User: The target is EthD, an ethyl tert-butyl ether degradation protein from Chloroflexota, and the binder is a nanobody. What site does it occupy?

Target sequence: MIVVSMFFPNTNQTKFDNIYYRNSHYKIVRNLLDPLGLVEIEMLAGVSDTSPETPPKYHAITNFKFKSIENVHNAFTQTAKTIIIDSQNFTNTKPLFQISEIIV

Starting nanobody: QVQLVESGGGLVQAGGSLRLSCAASGYTLDNYVVGWFRQAPGKEREGVAAMIIKNGTTLYADSVKGRFTISRDKGKNTVYLQMDSLKPEDTATYYCAADDLTADYSSPEQWGQGTQVTVSS

A model of the two together, with the target as the first chain:
Amino acid sequence: MIVVSMFFPNTNQTKFDNIYYRNSHYKIVRNLLDPLGLVEIEMLAGVSDTSPETPPKYHAITNFKFKSIENVHNAFTQTAKTIIIDSQNFTNTKPLFQISEIIV
Amino acid sequence: QVQLVESGGGLVQAGGSLRLSCAASGYTLDNYVVGWFRQAPGKEREGVAAMIIKNGTTLYADSVKGRFTISRDKGKNTVYLQMDSLKPEDTATYYCAADDLTADYSSPEQWGQGTQVTVSS
Repeated sequence: MIVVSMFFPNTNQTKFDNIYYRNSHYKIVRNLLDPLGLVEIEMLAGVSDTSPETPPKYHAITNFKFKSIENVHNAFTQTAKTIIIDSQNFTNTKPLFQISEIIV
Repeated sequence: QVQLVESGGGLVQAGGSLRLSCAASGYTLDNYVVGWFRQAPGKEREGVAAMIIKNGTTLYADSVKGRFTISRDKGKNTVYLQMDSLKPEDTATYYCAADDLTADYSSPEQWGQGTQVTVSS
């Protein structure tokens, strides 16, 4: 199982529309990626650093789960531009990406 | 409540073409994603094509890319699936579905009744 993580940095200048992210962006991503092998999506809202008084490093994290790296490459070749452009509708942050394998 | 009506299905020989229509009644699809899905007997329903109506972005399943084209009426109430170079494996019931992008994340898509496409060899 492969996970693609999309991280939205949190700074004093971060603007983030949580309603659009939860509803519009979620639906766009599901409709684009479900036909292309998306197994599961997880949207995480940042709560804090490990020190509770310290803000989280990321305002939000989106995790996309796929069965294989080949599925990921095919899916994001078609959709990455659209997903990144849609992020401009809810945040001024530049998302960071990582592809990981689930080992346990 | 969104009502979707598919039409344009039928029997066609391999290599032929069909154009499916998905008409929405009584409202506009401006804030929707519209998708085409298909289901053959004994198989799971699969996505075929989708369009974000507001900006015209399209995507296609690998099995139909280059053969099928999703488009919309300029009046914004009808979405089409042009199916070219049809193969027997394209035989299925075809459904359209509309998902309101402004609704709560848990709100379900609205589905049409389906239209049968049969491709003979």

Advisor: The site is mostly helical. One stretch of the target, from Arg22 to Leu32, mixes polar, positively charged and hydrophobic side chains. Loop residues Pro35 and Leu36 follow, and a second helical stretch supplies Asn74, Gln78, Thr79 and Thr82. Numbering is sequential along each chain, with no antibody scheme. All structures and outcomes here are computed predictions, not measurements. Each trial is compared with the parent sequence, meaning the best design up to that point.

User: How does p.Leu59Ile + p.Tyr105Thr + p.Glu109Asp do?

Advisor: It ranks higher and becomes the parent sequence. In CDR2, Ile59 keeps leucine's contacts with target Leu32, Pro35 and Leu36 and also reaches Gln78. In CDR3, Thr105 trades tyrosine's packing against target Arg22 for hydrogen bonds to that residue's backbone and to Asn23. Asp109 grazes target Arg30, where glutamate had no lasting contact, while binder Ser107 loses a backbone hydrogen bond to target Lys27. This trial alone cannot say which change helps.

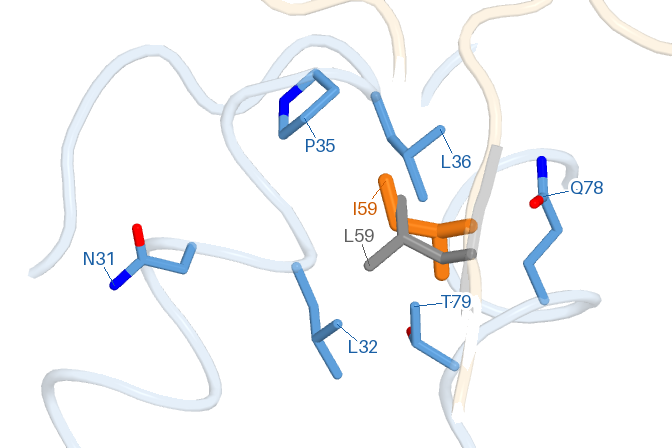
The p.Leu59Ile change, with the old side chain gray, the new one orange, and target residues including Leu32, Pro35, Leu36 and Gln78 blue. Throughout, dashed lines are the polar contacts of just the one model drawn; only those that persist from model to model count as bonds in the text.

User: What about p.Asp104Thr?

Advisor: The design ranks far lower. Either residue at this CDR3 position makes a backbone hydrogen bond to target Lys27, but the binder's neighbouring Thr105 loses its newly gained bonds to target Arg22 and Asn23. Aspartate may help set the loop's shape, or its charge may suit this positive surface.

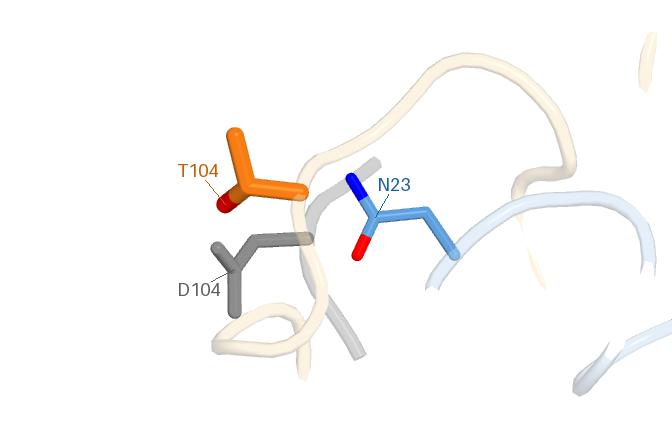
The p.Asp104Thr change beside target Asn23.

User: And p.Asn55Thr + p.Ile59Leu + p.Thr105Tyr?

Advisor: Together they rank far lower. Position 55 in CDR2 has no stable contact either way, and Leu59 lets go of target Pro35 and Gln78. Tyr105 rests against target Arg22 in place of threonine's side-chain hydrogen bonds, and a backbone bond to target Lys27 passes from binder Asp100 to Ser107. The thinner packing at 59 is a plausible cause, though the combination leaves that open.

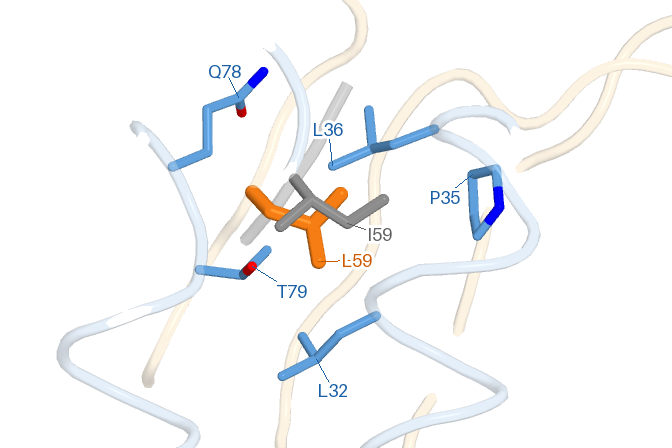
The p.Ile59Leu change among target Leu32, Pro35, Leu36, Gln78 and Thr79.

User: What does p.Ile59Leu do alone?

Advisor: It also ranks far lower, so Ile59 stays. Isoleucine lies against target Leu32, Pro35, Leu36 and Gln78, whereas the leucine variant cannot be placed reliably on the target. The two are equal in size and similarly hydrophobic, which suggests that this patch is sensitive to where the side chain branches.

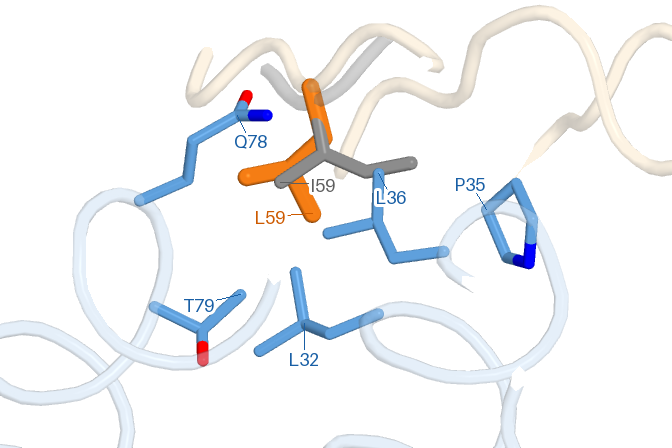
The p.Ile59Leu change alone, with target Leu32, Pro35, Leu36, Gln78 and Thr79.

User: How does p.Thr57Gln fare?

Advisor: This one ranks lower. Thr57 in CDR2 simply leans on target Thr82. Glutamine keeps that contact, reaches target Leu32, and hydrogen-bonds to Thr82 and the Gln78 backbone. These added contacts do not explain the drop, although fixing a flexible polar chain in place may cost more than it returns.

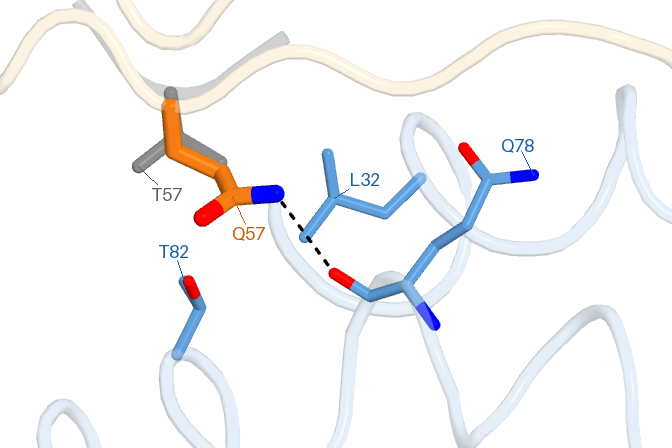
The p.Thr57Gln change near target Leu32, Gln78 and Thr82.

User: What happens with p.Asp99Glu?

Advisor: It ranks far lower. Asp99 in CDR3 forms salt bridges with target Lys27 and Arg30 and a hydrogen bond to Asn31. Glutamate retains the links to Arg30 and Asn31 but loses the Lys27 bridge. Elsewhere, binder Tyr60 loses its backbone bond to target Gln78, and binder Ile59 gains contact with target Thr79. The charge is unchanged, so the extra length probably misplaces the carboxylate and shifts the fit.

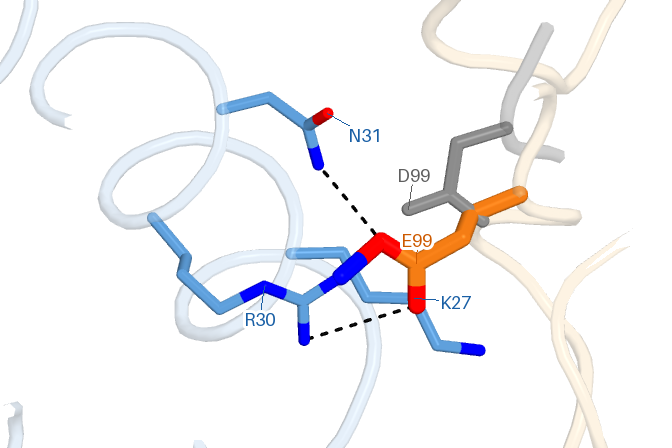
The p.Asp99Glu change facing target Lys27, Arg30 and Asn31.

User: And the same substitution next door, p.Asp100Glu?

Advisor: That too ranks far lower than the parent sequence. Asp100 makes a backbone hydrogen bond to target Lys27, and the glutamate variant yields no trustworthy arrangement to compare. The longer side chain may disturb this version of CDR3, but the contacts cannot show how.

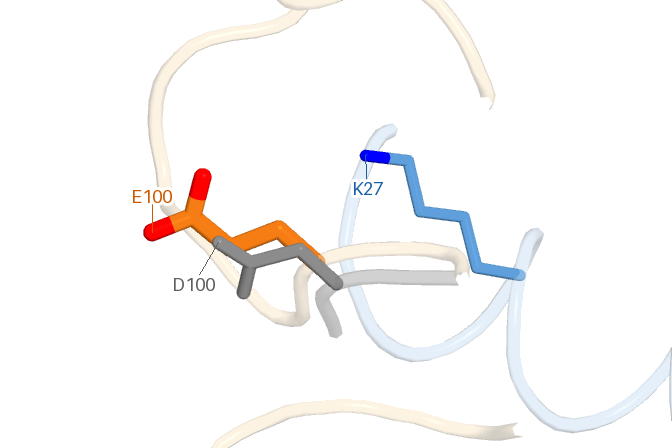
The p.Asp100Glu change beside target Lys27.

User: Where does p.Asp104Phe rank?

Advisor: Far lower. Aspartate has its backbone bond to target Lys27, while the complex with phenylalanine is too uncertain to read. Since both a small polar residue and a large aromatic one fare poorly here, aspartate's charge or its influence on the loop seems to matter.

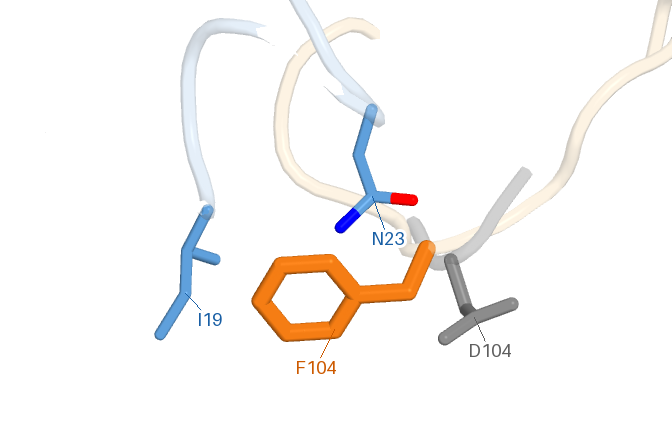
The p.Asp104Phe change with target Ile19 and Asn23.

User: What does p.Thr57Glu give?

Advisor: A design that ranks lower. Both side chains sit against target Thr82, so the contacts offer no explanation. Glutamate resembles glutamine in having a flexible chain with a polar tip, which may be costly to pull out of water here.

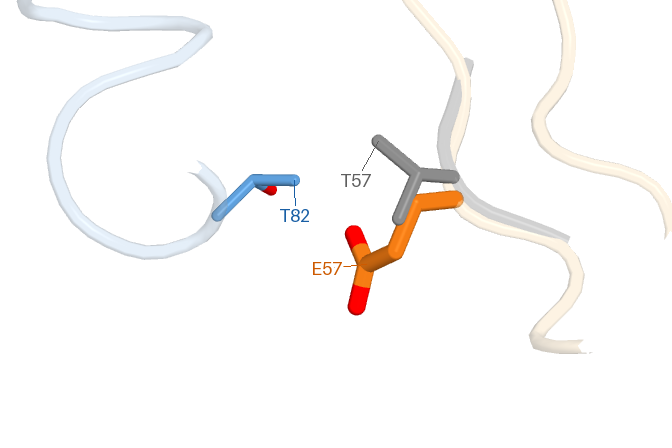
The p.Thr57Glu change next to target Thr82.

User: How about p.Thr57Val?

Advisor: The ranking is about the same, and Thr57 is retained. Valine has nearly threonine's shape and touches target Thr82 as threonine does, suggesting that the hydroxyl is dispensable.

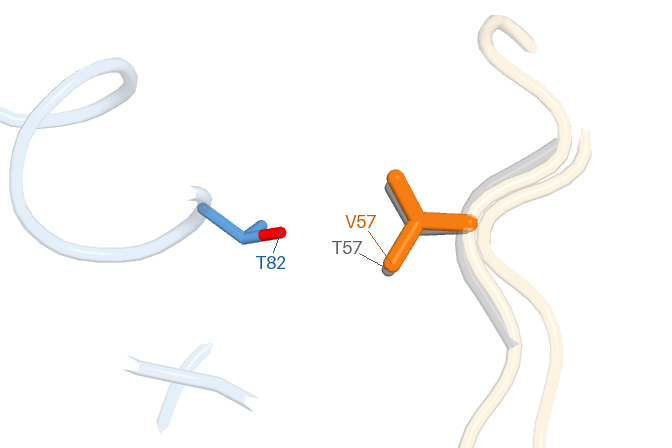
The p.Thr57Val change next to target Thr82.

User: What is the effect of p.Thr105Tyr by itself?

Advisor: It ranks higher and enters the parent sequence. Tyrosine gives up threonine's side-chain hydrogen bonds but keeps the backbone bond to target Asn23, and its packing extends beyond target Tyr26 to Arg22 and Asn23. Binder Ser107 regains its backbone bond to target Lys27 as binder Asp100 loses its own. The ring's broad surface appears to be worth more than those polar links. This restores the starting residue, implying that the first trial improved despite its threonine.

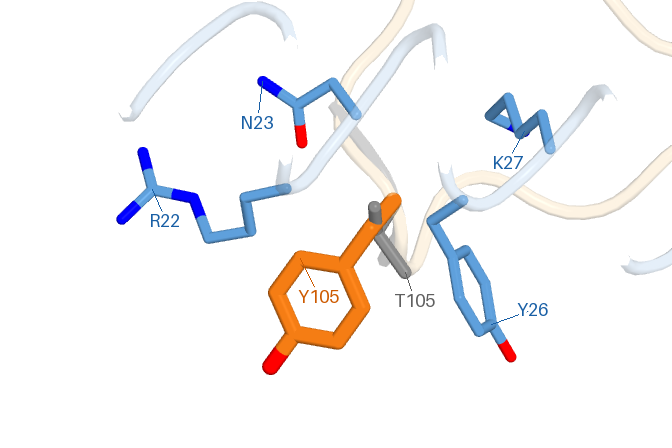
The p.Thr105Tyr change among target Arg22, Asn23, Tyr26 and Lys27.

User: What comes of p.Ile52Leu?

Advisor: It ranks about level with the parent sequence and is not adopted. This CDR2 side chain moves from target Leu32 to Ile28, and binder Asp99 gains packing against target Asn31. One hydrophobic contact seems to stand in for the other.

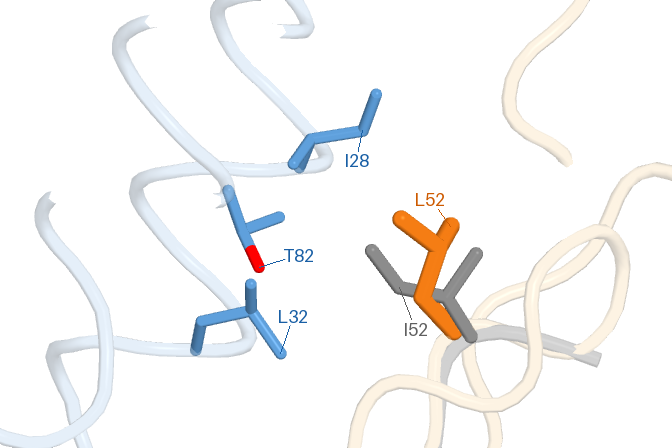
The p.Ile52Leu change near target Ile28, Leu32 and Thr82.

User: And p.Tyr105Ser?

Advisor: Serine ranks lower. It still touches target Asn23 and Tyr26 and adds a hydrogen bond to Asn23, while binder Asp100 recovers its backbone bond to target Lys27. However, the packing against target Arg22 disappears. As with threonine, a small hydroxyl side chain apparently cannot replace the ring's coverage.

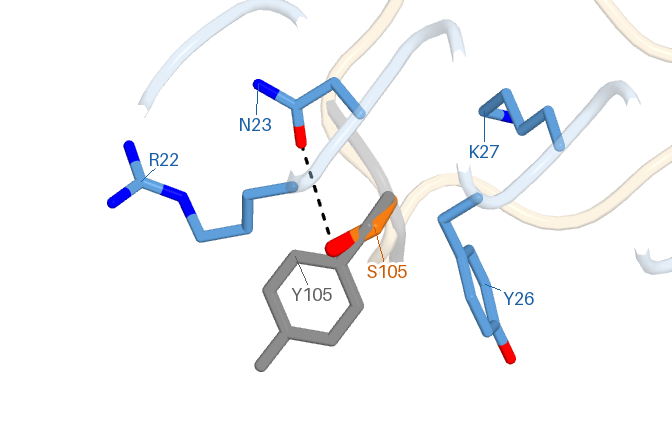
The p.Tyr105Ser change among target Arg22, Asn23, Tyr26 and Lys27.

User: How does p.Asp109Lys compare?

Advisor: It ranks higher, and Lys109 is carried forward. In the parent sequence, aspartate has no persistent contact with the target, whereas lysine hydrogen-bonds to target Asn31. Its long chain and donor amine probably bridge a gap that aspartate cannot, though the charge reversal may also contribute.

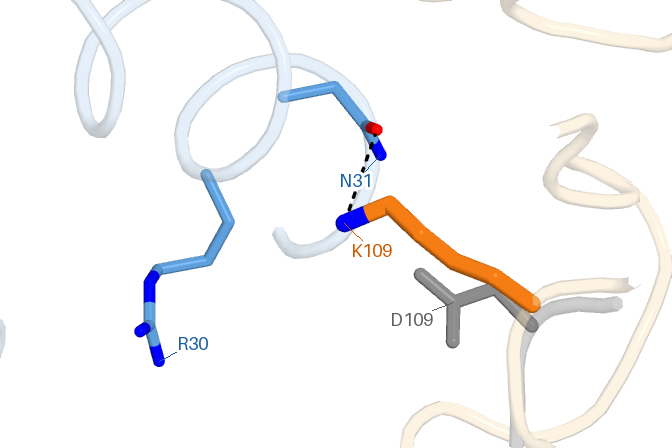
The p.Asp109Lys change beside target Arg30 and Asn31.

User: What about p.Asp100Tyr?

Advisor: The rank hardly moves, so Asp100 stays. Either residue only brushes target Lys27, which may be why a ring is tolerated. Binder Asp99 gains packing against target Asn31, while binder Thr57 loses a hydrogen bond it makes to target Thr82 in the parent sequence.

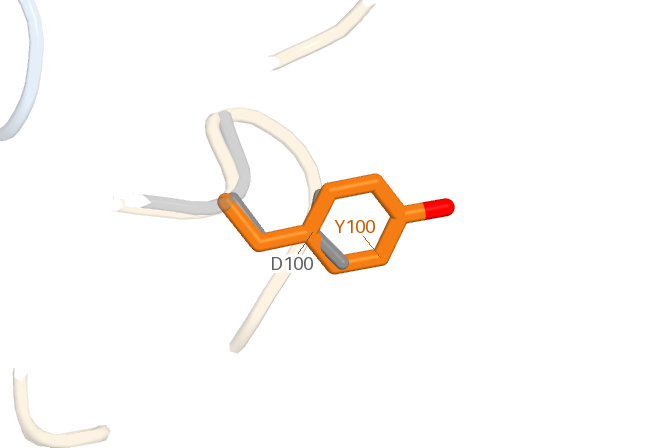
The p.Asp100Tyr change, with no target residue near enough to draw.

User: How does p.Asp100Glu do in this parent sequence?

Advisor: This time it ranks about the same, and it is not kept. Both residues skim target Lys27, and binder Leu101 gains a bond between its backbone and that of target Ser24. The same change ranks far lower alongside binder Thr105 and Asp109, so tolerance at position 100 seems to depend on the rest of CDR3.

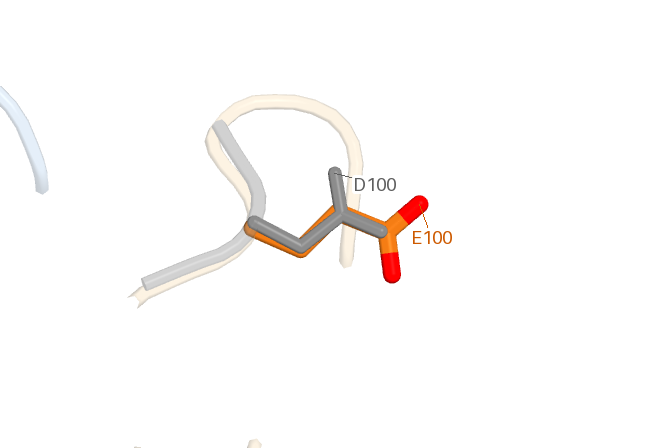
The p.Asp100Glu change, with no target residue within drawing range.

User: What happens with p.Thr57His?

Advisor: The ranking is essentially unchanged, and threonine remains. Histidine reproduces both the packing and the hydrogen bond with target Thr82. Its ring fits in this parent sequence, so size alone is unlikely to explain the glutamine and glutamate results.

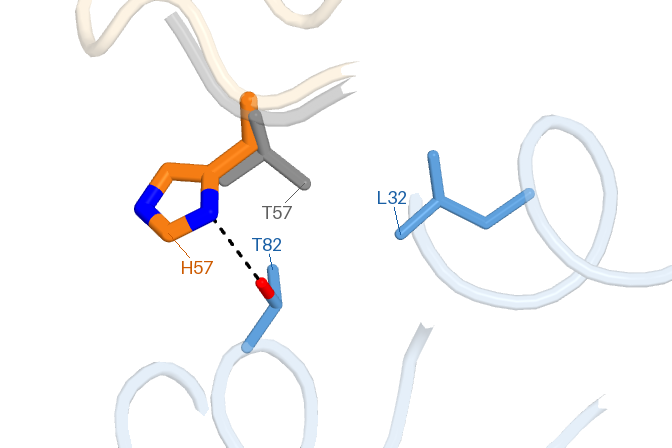
The p.Thr57His change near target Leu32 and Thr82.

User: And p.Val33Ile?

Advisor: The two designs rank about equally, leaving Val33 in place. In CDR1, valine touches target Asn31, and isoleucine extends to Leu32 as well. Binder Asp100 gains a backbone bond to target Lys27, but binder Thr57 loses its hydrogen bond to target Thr82. The gains and the loss may cancel.

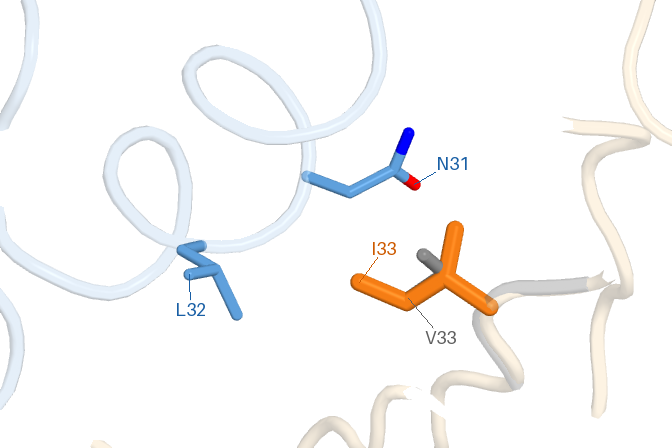
The p.Val33Ile change beside target Asn31 and Leu32.

User: Which design is best overall?

Advisor: The one carrying p.Leu59Ile + p.Glu109Lys relative to the start. It ranks far higher than the starting nanobody, and its interface is predicted with confidence.

Final sequence: QVQLVESGGGLVQAGGSLRLSCAASGYTLDNYVVGWFRQAPGKEREGVAAMIIKNGTTIYADSVKGRFTISRDKGKNTVYLQMDSLKPEDTATYYCAADDLTADYSSPKQWGQGTQVTVSS

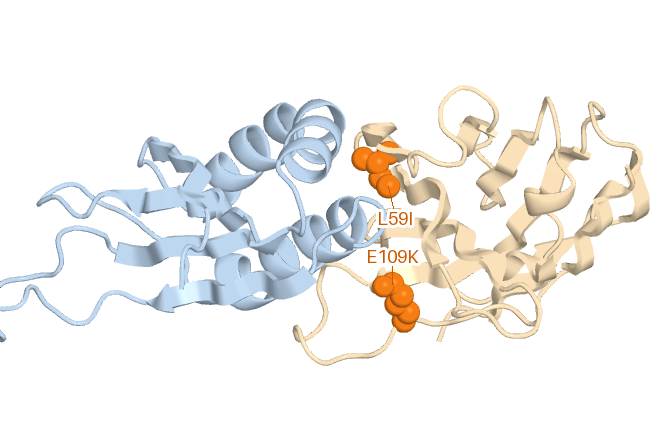
The whole final complex, with the target pale blue, the binder pale orange, and the side chains that differ from the start as orange spheres.

User: What does this target want from a binder?

Advisor: The predictions favor hydrophobic packing from CDR2 paired with well-placed polar and aromatic groups from CDR3. At binder position 59, they prefer isoleucine against target Leu32, Pro35, Leu36 and Gln78. In CDR3, they favor a short acidic residue at 99 for target Lys27 and Asn31, aspartate at 104, tyrosine at 105 across target Arg22, Asn23 and Tyr26, and lysine at 109 reaching target Asn31. Binder Tyr60, Asp62, Leu101 and Ser107 also support the modelled interface, but no trial varies them.

There is more freedom elsewhere in the binder: position 33 accepts valine or isoleucine, 52 isoleucine or leucine, and 57 threonine, valine or histidine. Position 100 accepts glutamate or tyrosine with Tyr105 and Lys109 present, though that tolerance may not transfer to other backgrounds.

The predictions argue against leucine at 59, glutamate at 99, threonine or phenylalanine at 104, small hydroxyl residues at 105, and glutamine or glutamate at 57. On this surface, they reward the shape and reach of a side chain more consistently than an added hydrogen bond.